# Design review: a helical minibinder against CipC

Target, the CipC protein: MTHKHHQEASEHHAQVYAEDAKPHESTWTHELLGGAAAFEAMKLYEDKKNPGDSHALAKEILAGIAGTQIDKLFETKGLDFLDKEKAKHEAKQKAYAIYDEQHPGAI

Starting binder, 92 residues: SRDLDRSLRSLRRLINRAADRYDIPARTRRRVLDALDAYTEANRREARARRRGDSAEADREVERALEDFIDAVNRLLRLVGREERLRRRAAQ

The predicted pose of the binder on its target:
Amino acid sequence: MTHKHHQEASEHHAQVYAEDAKPHESTWTHELLGGAAAFEAMKLYEDKKNPGDSHALAKEILAGIAGTQIDKLFETKGLDFLDKEKAKHEAKQKAYAIYDEQHPGAI
Amino acid sequence: SRDLDRSLRSLRRLINRAADRYDIPARTRRRVLDALDAYTEANRREARARRRGDSAEADREVERALEDFIDAVNRLLRLVGREERLRRRAAQ
Repeated sequence: MTHKHHQEASEHHAQVYAEDAKPHESTWTHELLGGAAAFEAMKLYEDKKNPGDSHALAKEILAGIAGTQIDKLFETKGLDFLDKEKAKHEAKQKAYAIYDEQHPGAI
Repeated sequence: SRDLDRSLRSLRRLINRAADRYDIPARTRRRVLDALDAYTEANRREARARRRGDSAEADREVERALEDFIDAVNRLLRLVGREERLRRRAAQ
């Protein structure tokens, strides 16, 4: 089975977090930043070791971490051509989507 | 930065509310909050190092601190989930 949101976010993350990455008005979008930030938040999560996890709390914490990654990206890269709040929204929504994709019965 | 600090404080409040709601042991709560505080400080140190043009080690420190924080969060989530299950059984 494909994990479309996780795979897409992984590709966004590779583009944004590459050592030689340079922001580009023509290719860097809110969705790209959102996916990259969401993936960074999710990559260390160990959901398979937590049977019976509190899914609502997990999602809120992971979305919060994704939001902090947007804050850091805006501080460290020249992203003045983007709207920070929109990027944070995209990051949180993508984190929710990745989480739900990995936990289809938890809704 | 101001926005990052605000976001980290919001995370701290969420964690404290969850720990109170689920009666999380003091040791686990302290571990998560200490890891979050270490991540917060690592980010501040990185910002200062970046202004000096010398941030490679600070970047690695931030990465380690984030990993430690997420590890502590995973432990918290296991205990919250266990408590939710126990409360559901008690209500039957």

The site on CipC is mostly helical. Its hydrophobic middle includes Leu44, Leu57, Ile61 and Ile65. At one end lie the charged Asp71, Lys72, Glu75, Lys84 and Lys88, and at the other a polar loop runs from Asn50 to Ser54. The starting binder lays helices 1 and 3 across the middle, while its N-terminus and helix 2 meet the charged end.

All structures and effects on binding here are computed estimates, presumably reasonable but not measured. Each design is built on and compared with the reference, the best binder up to that point.

## Design 1: Glu46→Tyr and Glu84→Tyr

If Glu46→Tyr and Glu84→Tyr are made, the binder is predicted to bind worse. In helix 2, Glu46 forms a salt bridge with target Lys72; tyrosine rests against target Lys72 and Thr76 but offers no countercharge. In helix 3, position 84 trades a hydrogen bond to target Ser54 for contact with Asp53. Either lost polar interaction could contribute.

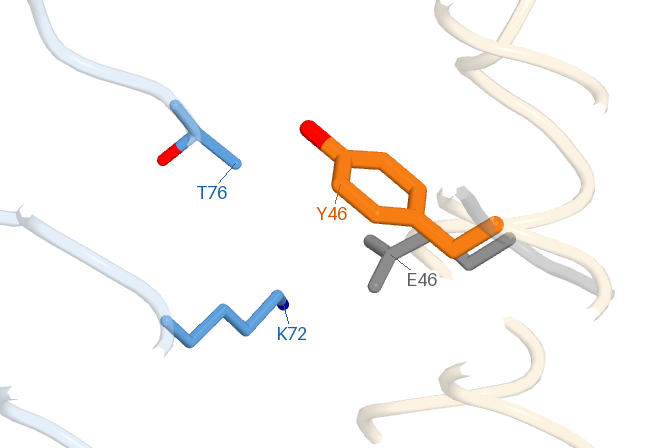
Glu46→Tyr beside target Lys72 and Thr76, with the old side chain gray, the new one orange and target residues blue. Dashes in these pictures mark polar contacts in a single prediction; a bond that most other predictions lack is treated as absent in the text.

## Design 2: Val73→Trp and Glu84→His

It seems from the prediction that Val73→Trp with Glu84→His is strongly unfavorable to binding. Val73 in helix 3 sits against target Ile61. Tryptophan also reaches target Leu57, but binder Leu8, Leu11 and Leu14 all lose contacts, as though the ring displaces helix 1. His84 gives up the hydrogen bond to target Ser54 and only grazes Asp53.

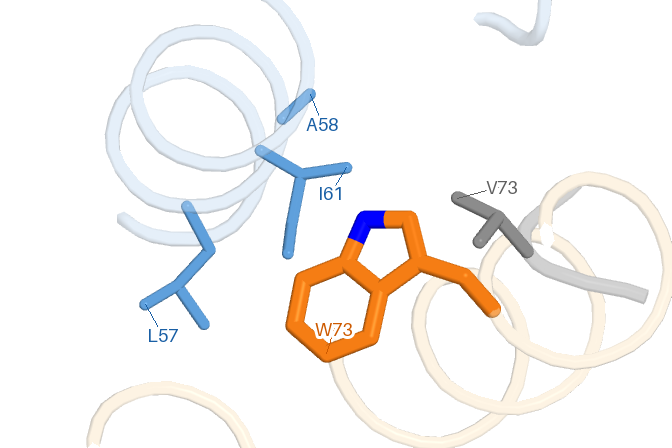
Val73→Trp with target Leu57, Ala58 and Ile61.

## Design 3: Asp3→Glu and Leu14→Phe

Computed against the reference, Asp3→Glu with Leu14→Phe is negative for binding. Both helix 1 positions keep their partners: Glu3 pairs with target Lys84, and Phe14 covers target Leu57, Glu60 and Ile61. Nearby, binder Leu11 loses target Gly64 and Ile65. The larger ring may shift the helix, though the contacts give no firm explanation.

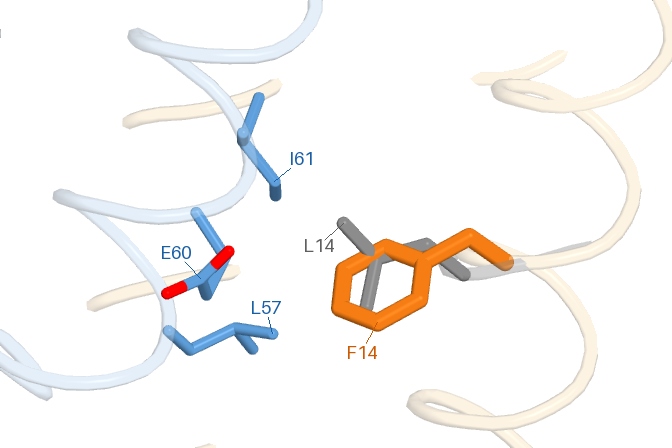
Leu14→Phe with target Leu57, Glu60 and Ile61.

## Design 4: Leu4→Tyr and Glu84→Thr

Under Leu4→Tyr and Glu84→Thr, predicted affinity goes down. Leu4, early in helix 1, lies against target Thr68, Asp71 and Lys72, and tyrosine loses the lysine. Thr84 touches target Asp53 instead of hydrogen bonding to Ser54. A new salt bridge from binder Arg88 to target Asp53 apparently does not compensate.

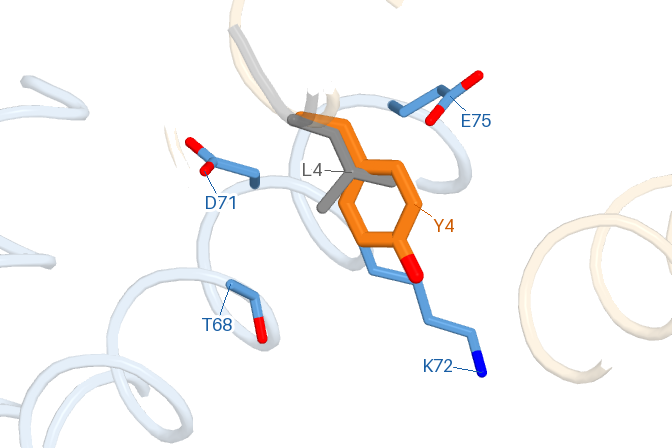
Leu4→Tyr with target Thr68, Asp71, Lys72 and Glu75.

## Design 5: Glu46→Met and Val73→Ala

According to the structural model, Glu46→Met with Val73→Ala decreases binding. Neutral methionine cannot keep the salt bridge to target Lys72, which also loses its hydrogen bond from binder Asn43. Alanine appears too short to reach target Ile61. A charge pair and a hydrophobic contact go together, so their costs cannot be separated.

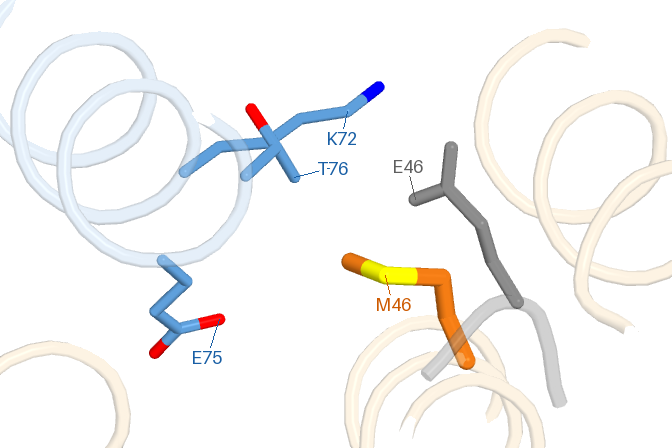
Glu46→Met with target Lys72, Glu75 and Thr76.

## Design 6: Asn74→Tyr and Val80→Asn

The variant with Asn74→Tyr and Val80→Asn behaves as a compromised binder in the model. In helix 3, Asn74 only brushes target Tyr45 and Asn50, whereas tyrosine leans on target Lys48. Val80 meets target Ser54 and Leu57, but asparagine keeps just a faint touch on the serine. A polar amide is plausibly a poor neighbor for that leucine.

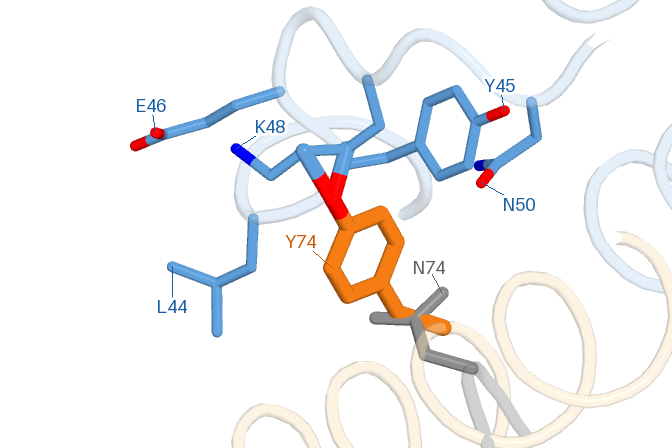
Asn74→Tyr with target Leu44, Tyr45, Glu46, Lys48 and Asn50.

## Design 7: Leu77→Trp

If Leu77→Trp is made, the binder is expected to bind worse. Leu77 in helix 3 nestles against target Leu57 and Ala58. Tryptophan keeps these and extends to target Tyr45, Ile61 and Leu62. Touching more of the target need not mean fitting it better, and the rigid indole is probably too bulky here.

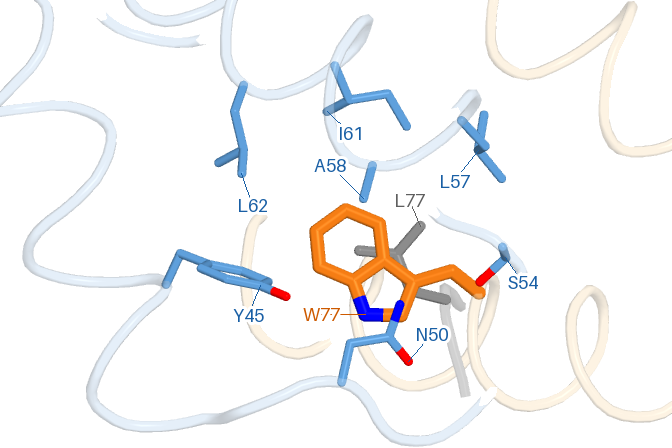
Leu77→Trp among target Tyr45, Leu57, Ala58, Ile61 and Leu62.

## Design 8: Val80→Ala

It seems that Val80→Ala, placed in the reference, is favorable to predicted binding. Alanine only skims target Ser54 and Leu57, which valine contacts directly. Around it, binder Tyr22 gains target Leu57 and binder Leu77 gains target Tyr45, while binder Leu11 and Leu14 shed some contacts. The smaller side chain may let helix 3 settle more comfortably. This design becomes the reference.

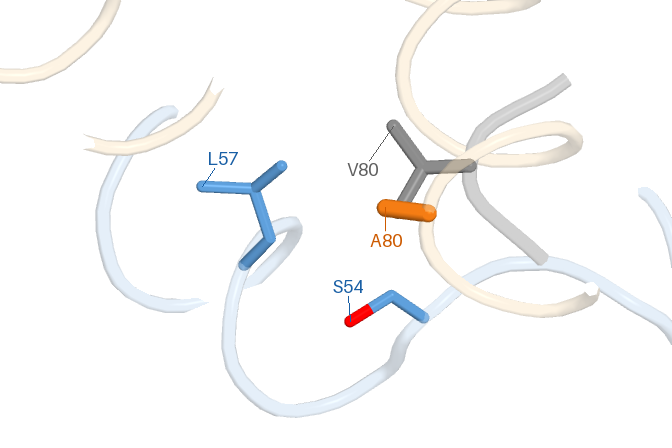
Val80→Ala with target Ser54 and Leu57.

## Design 9: Val73→Trp

Computed against the new reference, Val73→Trp is strongly negative for binding. As in design 2, the ring adds target Leu57 to valine's contact with Ile61; this time binder Asn74 loses target Lys48. The substitution now stands alone, so tryptophan itself suffices for the drop, probably because this central position has little spare room.

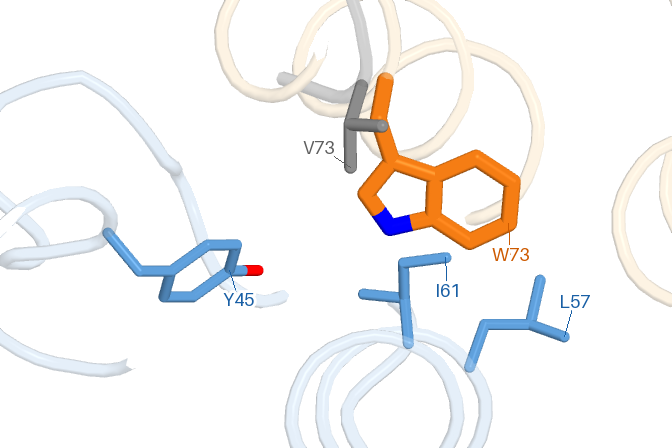
Val73→Trp with target Tyr45, Leu57 and Ile61.

## Design 10: Ile70→Met

Under Ile70→Met, modelled affinity holds about steady. Ile70 in helix 3 touches target Leu44, and the longer methionine also reaches target Tyr45 and Lys48. The cost of ordering a flexible chain may offset the added contact. The reference keeps isoleucine.

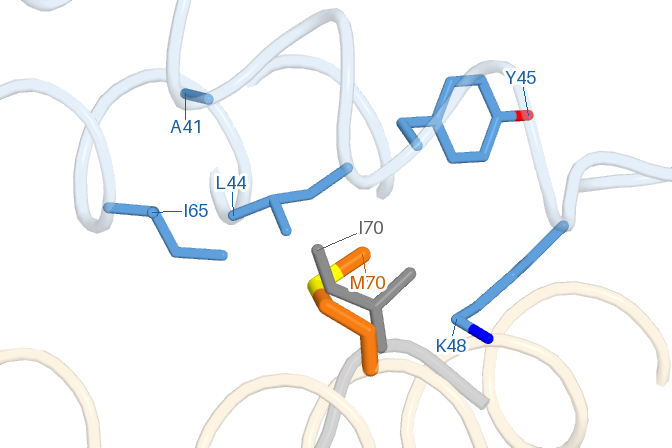
Ile70→Met with target Ala41, Leu44, Tyr45, Lys48 and Ile65.

## Design 11: Phe69→Met

According to the structural model, Phe69→Met leaves binding essentially unaffected. Either side chain at this helix 3 position rests on target Ile65, suggesting that the contact needs hydrophobic surface more than an aromatic ring. Phenylalanine stays.

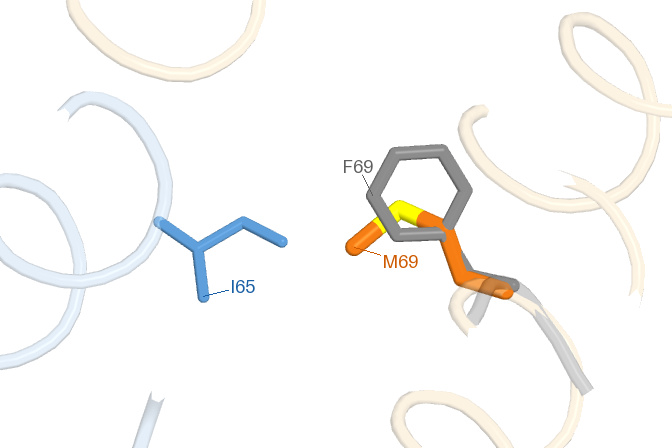
Phe69→Met beside target Ile65.

## Design 12: Leu8→Ala and Arg50→Asn

The variant with Leu8→Ala and Arg50→Asn is modelled as a severely compromised binder. Shortening Leu8 in helix 1 removes its contact with target Thr68. In helix 2, Asn50 still touches target Thr76 but lacks arginine's salt bridge to target Glu75. Binder Ser7 also loses its hydrogen bond to target Lys88, so the hold on the charged end appears to loosen.

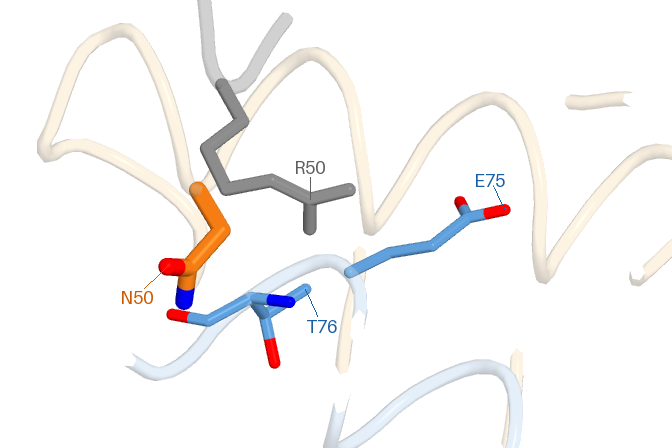
Arg50→Asn with target Glu75 and Thr76.

## Design 13: Leu66→Trp and Glu84→Arg

If Leu66→Trp and Glu84→Arg are made, the binder is predicted to bind far worse. Position 66 in helix 3 leaves target Leu44 for Glu40, Ile65 and Gln69, hydrogen bonding to the glutamate. Position 84 moves its hydrogen bond from target Ser54 to the backbone of Asp53. Helix 1 meanwhile loses contacts with target Ile61, Thr68 and Lys88, hinting that the larger residues disturb the overall fit.

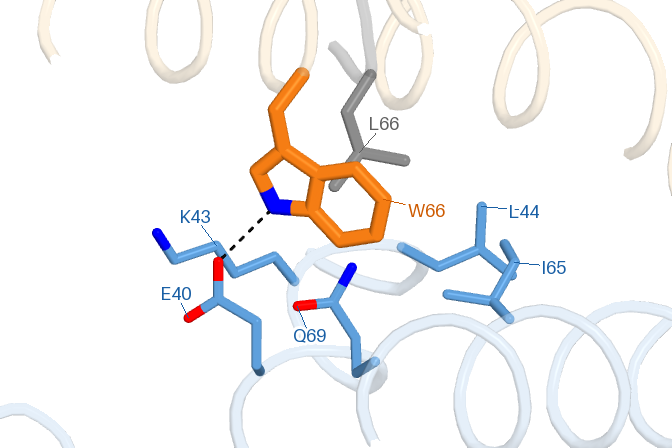
Leu66→Trp with target Glu40, Lys43, Leu44, Ile65 and Gln69.

## Design 14: Ile15→Val and Tyr22→Ile

It seems that Ile15→Val with Tyr22→Ile is strongly unfavorable to predicted binding. Both shrink helix 1 side chains. Position 15 loses its faint contact with target Ile61, and position 22 largely withdraws from target Leu57. Binder Asp71 also loses its salt bridge to target Lys48. Thinner cover over the hydrophobic middle is one possible cause.

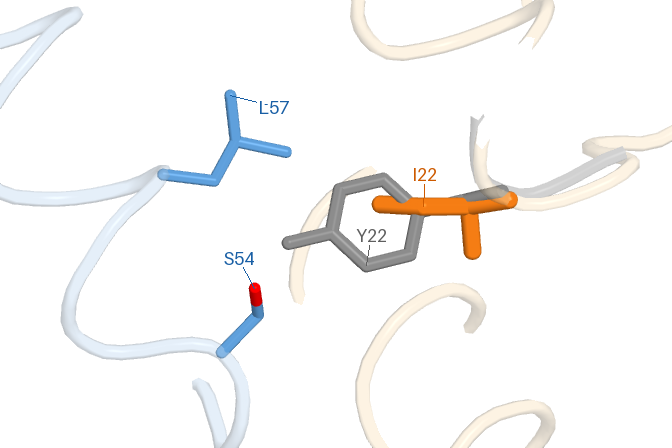
Tyr22→Ile with target Ser54 and Leu57.

## Design 15: Leu76→Met and Ala80→Asp

Computed against the reference, Leu76→Met with Ala80→Asp is strongly negative for binding. Leu76 in helix 3 lies on target Leu57, whereas methionine merely grazes target Ile61. Asp80 stays marginally in touch with target Ser54 and finds no positive partner. A carboxylate probably suits neither the nearby target Leu57 nor the loop's Asp53.

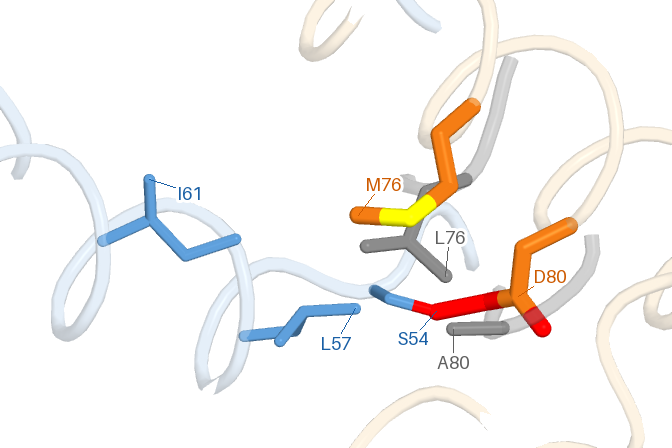
Ala80→Asp and Leu76→Met with target Ser54, Leu57 and Ile61.

## Design 16: Leu4→Arg and Ile70→Phe

Under Leu4→Arg and Ile70→Phe, predicted affinity goes up. Arginine's long chain preserves leucine's contacts with target Thr68, Asp71 and Lys72, and its charged tip adds a salt bridge to target Glu75. Phe70 keeps target Leu44 and spreads onto Tyr45, Lys48, Leu62 and Ile65, apparently filling a largely hydrophobic hollow. Both changes make chemical sense, but neither is tested alone. This design becomes the reference, with Ala80 retained.

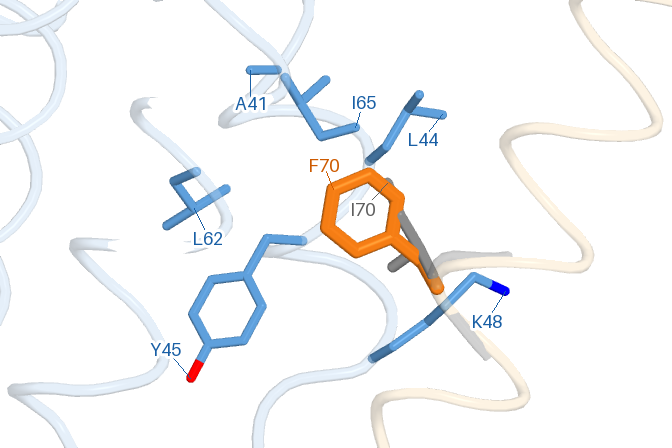
Ile70→Phe among target Leu44, Tyr45, Lys48, Leu62 and Ile65.

## Design 17: Leu11→Asp and Glu67→Pro

According to the structural model, Leu11→Asp with Glu67→Pro sharply decreases binding. Leu11 in helix 1 covers target Ile61 and Ile65; aspartate touches only target Gly64 and brings a charge to a nonpolar surface. Glu67 has just glancing contact with target Leu44 and Lys48, and proline has no steady contact. Lacking a backbone amide hydrogen, proline may also distort helix 3.

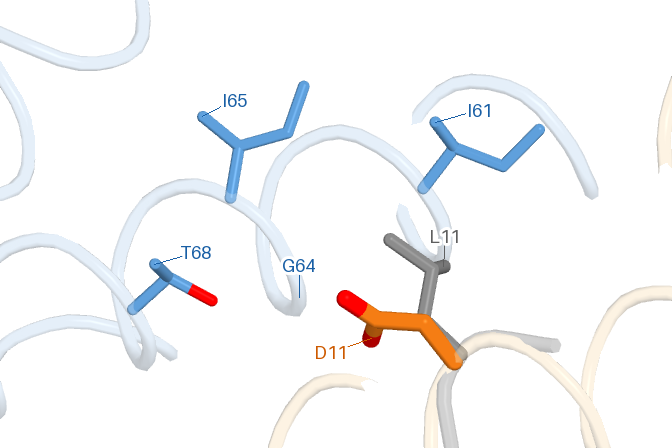
Leu11→Asp with target Ile61, Gly64, Ile65 and Thr68.

## Design 18: Phe70→Ile and Gly81→His

The variant with Phe70→Ile and Gly81→His behaves as a much weaker binder in the prediction. Restoring isoleucine shrinks position 70's footprint to target Leu44. Gly81 in helix 3 skirts the target loop from Gly52 to Ser54, and histidine presses on Gly52. The result fits a useful role for Phe70, but crowding at the loop could also explain it.

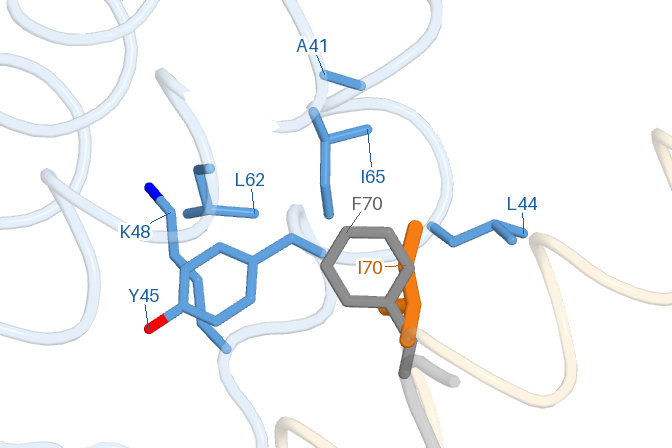
Phe70→Ile among target Leu44, Tyr45, Lys48, Leu62 and Ile65.

## Design 19: Asp71→Gln and Glu84→Met

If Asp71→Gln and Glu84→Met are made, the binder is expected to bind about equally well. Neither new helix 3 side chain keeps steady contact, so the salt bridge to target Lys48 and the hydrogen bond to target Ser54 disappear. Either these contribute little, or gains such as a salt bridge from binder Glu63 to target Lys43 compensate. The reference is unchanged.

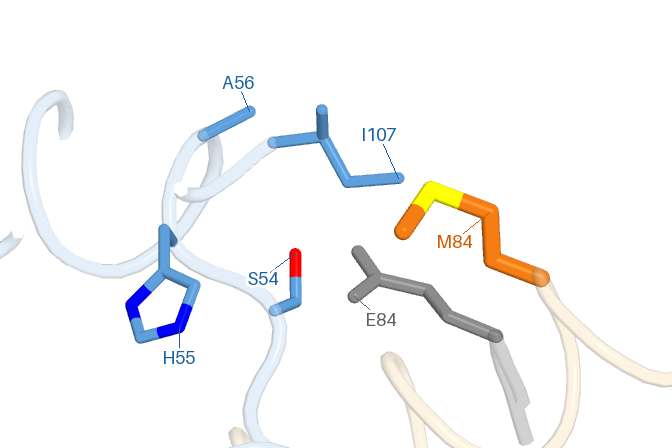
Glu84→Met with target Ser54, His55, Ala56 and Ile107.

## The resulting binder

The best overall is design 16, carrying Leu4→Arg, Ile70→Phe and Val80→Ala. It is predicted to bind far better than the starting binder, and its interface is modelled with confidence.

Final sequence: SRDRDRSLRSLRRLINRAADRYDIPARTRRRVLDALDAYTEANRREARARRRGDSAEADREVERALEDFFDAVNRLLRLAGREERLRRRAAQ

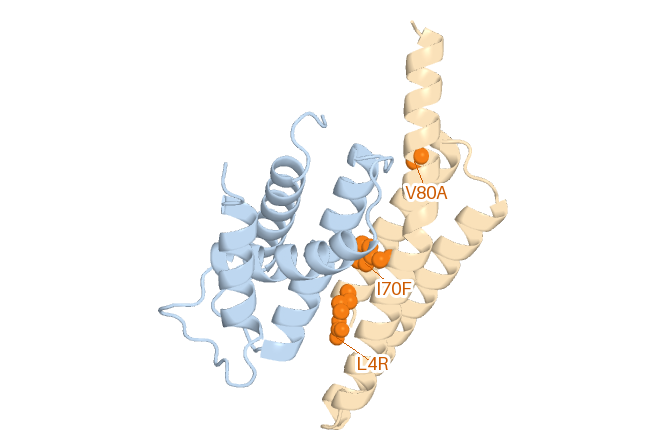
The whole final complex, with the target pale blue, the binder pale orange and side chains that differ from the start as orange spheres.

## What CipC wants from a binder

The predictions favor hydrophobic side chains of well-matched size over the middle of the site. Binder Leu11, Phe69 and Val73 cover the patch formed by target Ile61 and Ile65, while binder Leu76 and Leu77 meet target Leu57 and binder Leu66 meets target Leu44. Methionine serves about as well at position 69. Position 70 has room for phenylalanine, which reaches target Tyr45 and Leu62, although it shares its credit with Arg4.

At the charged end, the favored design pairs binder Arg4 with target Glu75 and binder Asp3 with target Lys84. Binder Ser7 hydrogen bonds to target Asp71 and Lys88, and binder Leu8 and Arg50 rest on target Thr68 and Thr76, respectively. At the loop end, the predictions favor a small nonpolar residue at position 80, where alanine is the only gain traced to a single substitution. Binder Asp71 and Glu84 appear replaceable, at least together by glutamine and methionine.

The clearest thing to avoid is tryptophan at binder position 73 or 77, where it adds contacts yet lowers predicted binding. Less certainly, because the evidence comes from paired substitutions, the predictions disfavor aspartate at 11 or 80, asparagine at 80, proline at 67, added bulk at 14, 66 or 81, and shorter side chains at 8, 15, 22 or 73.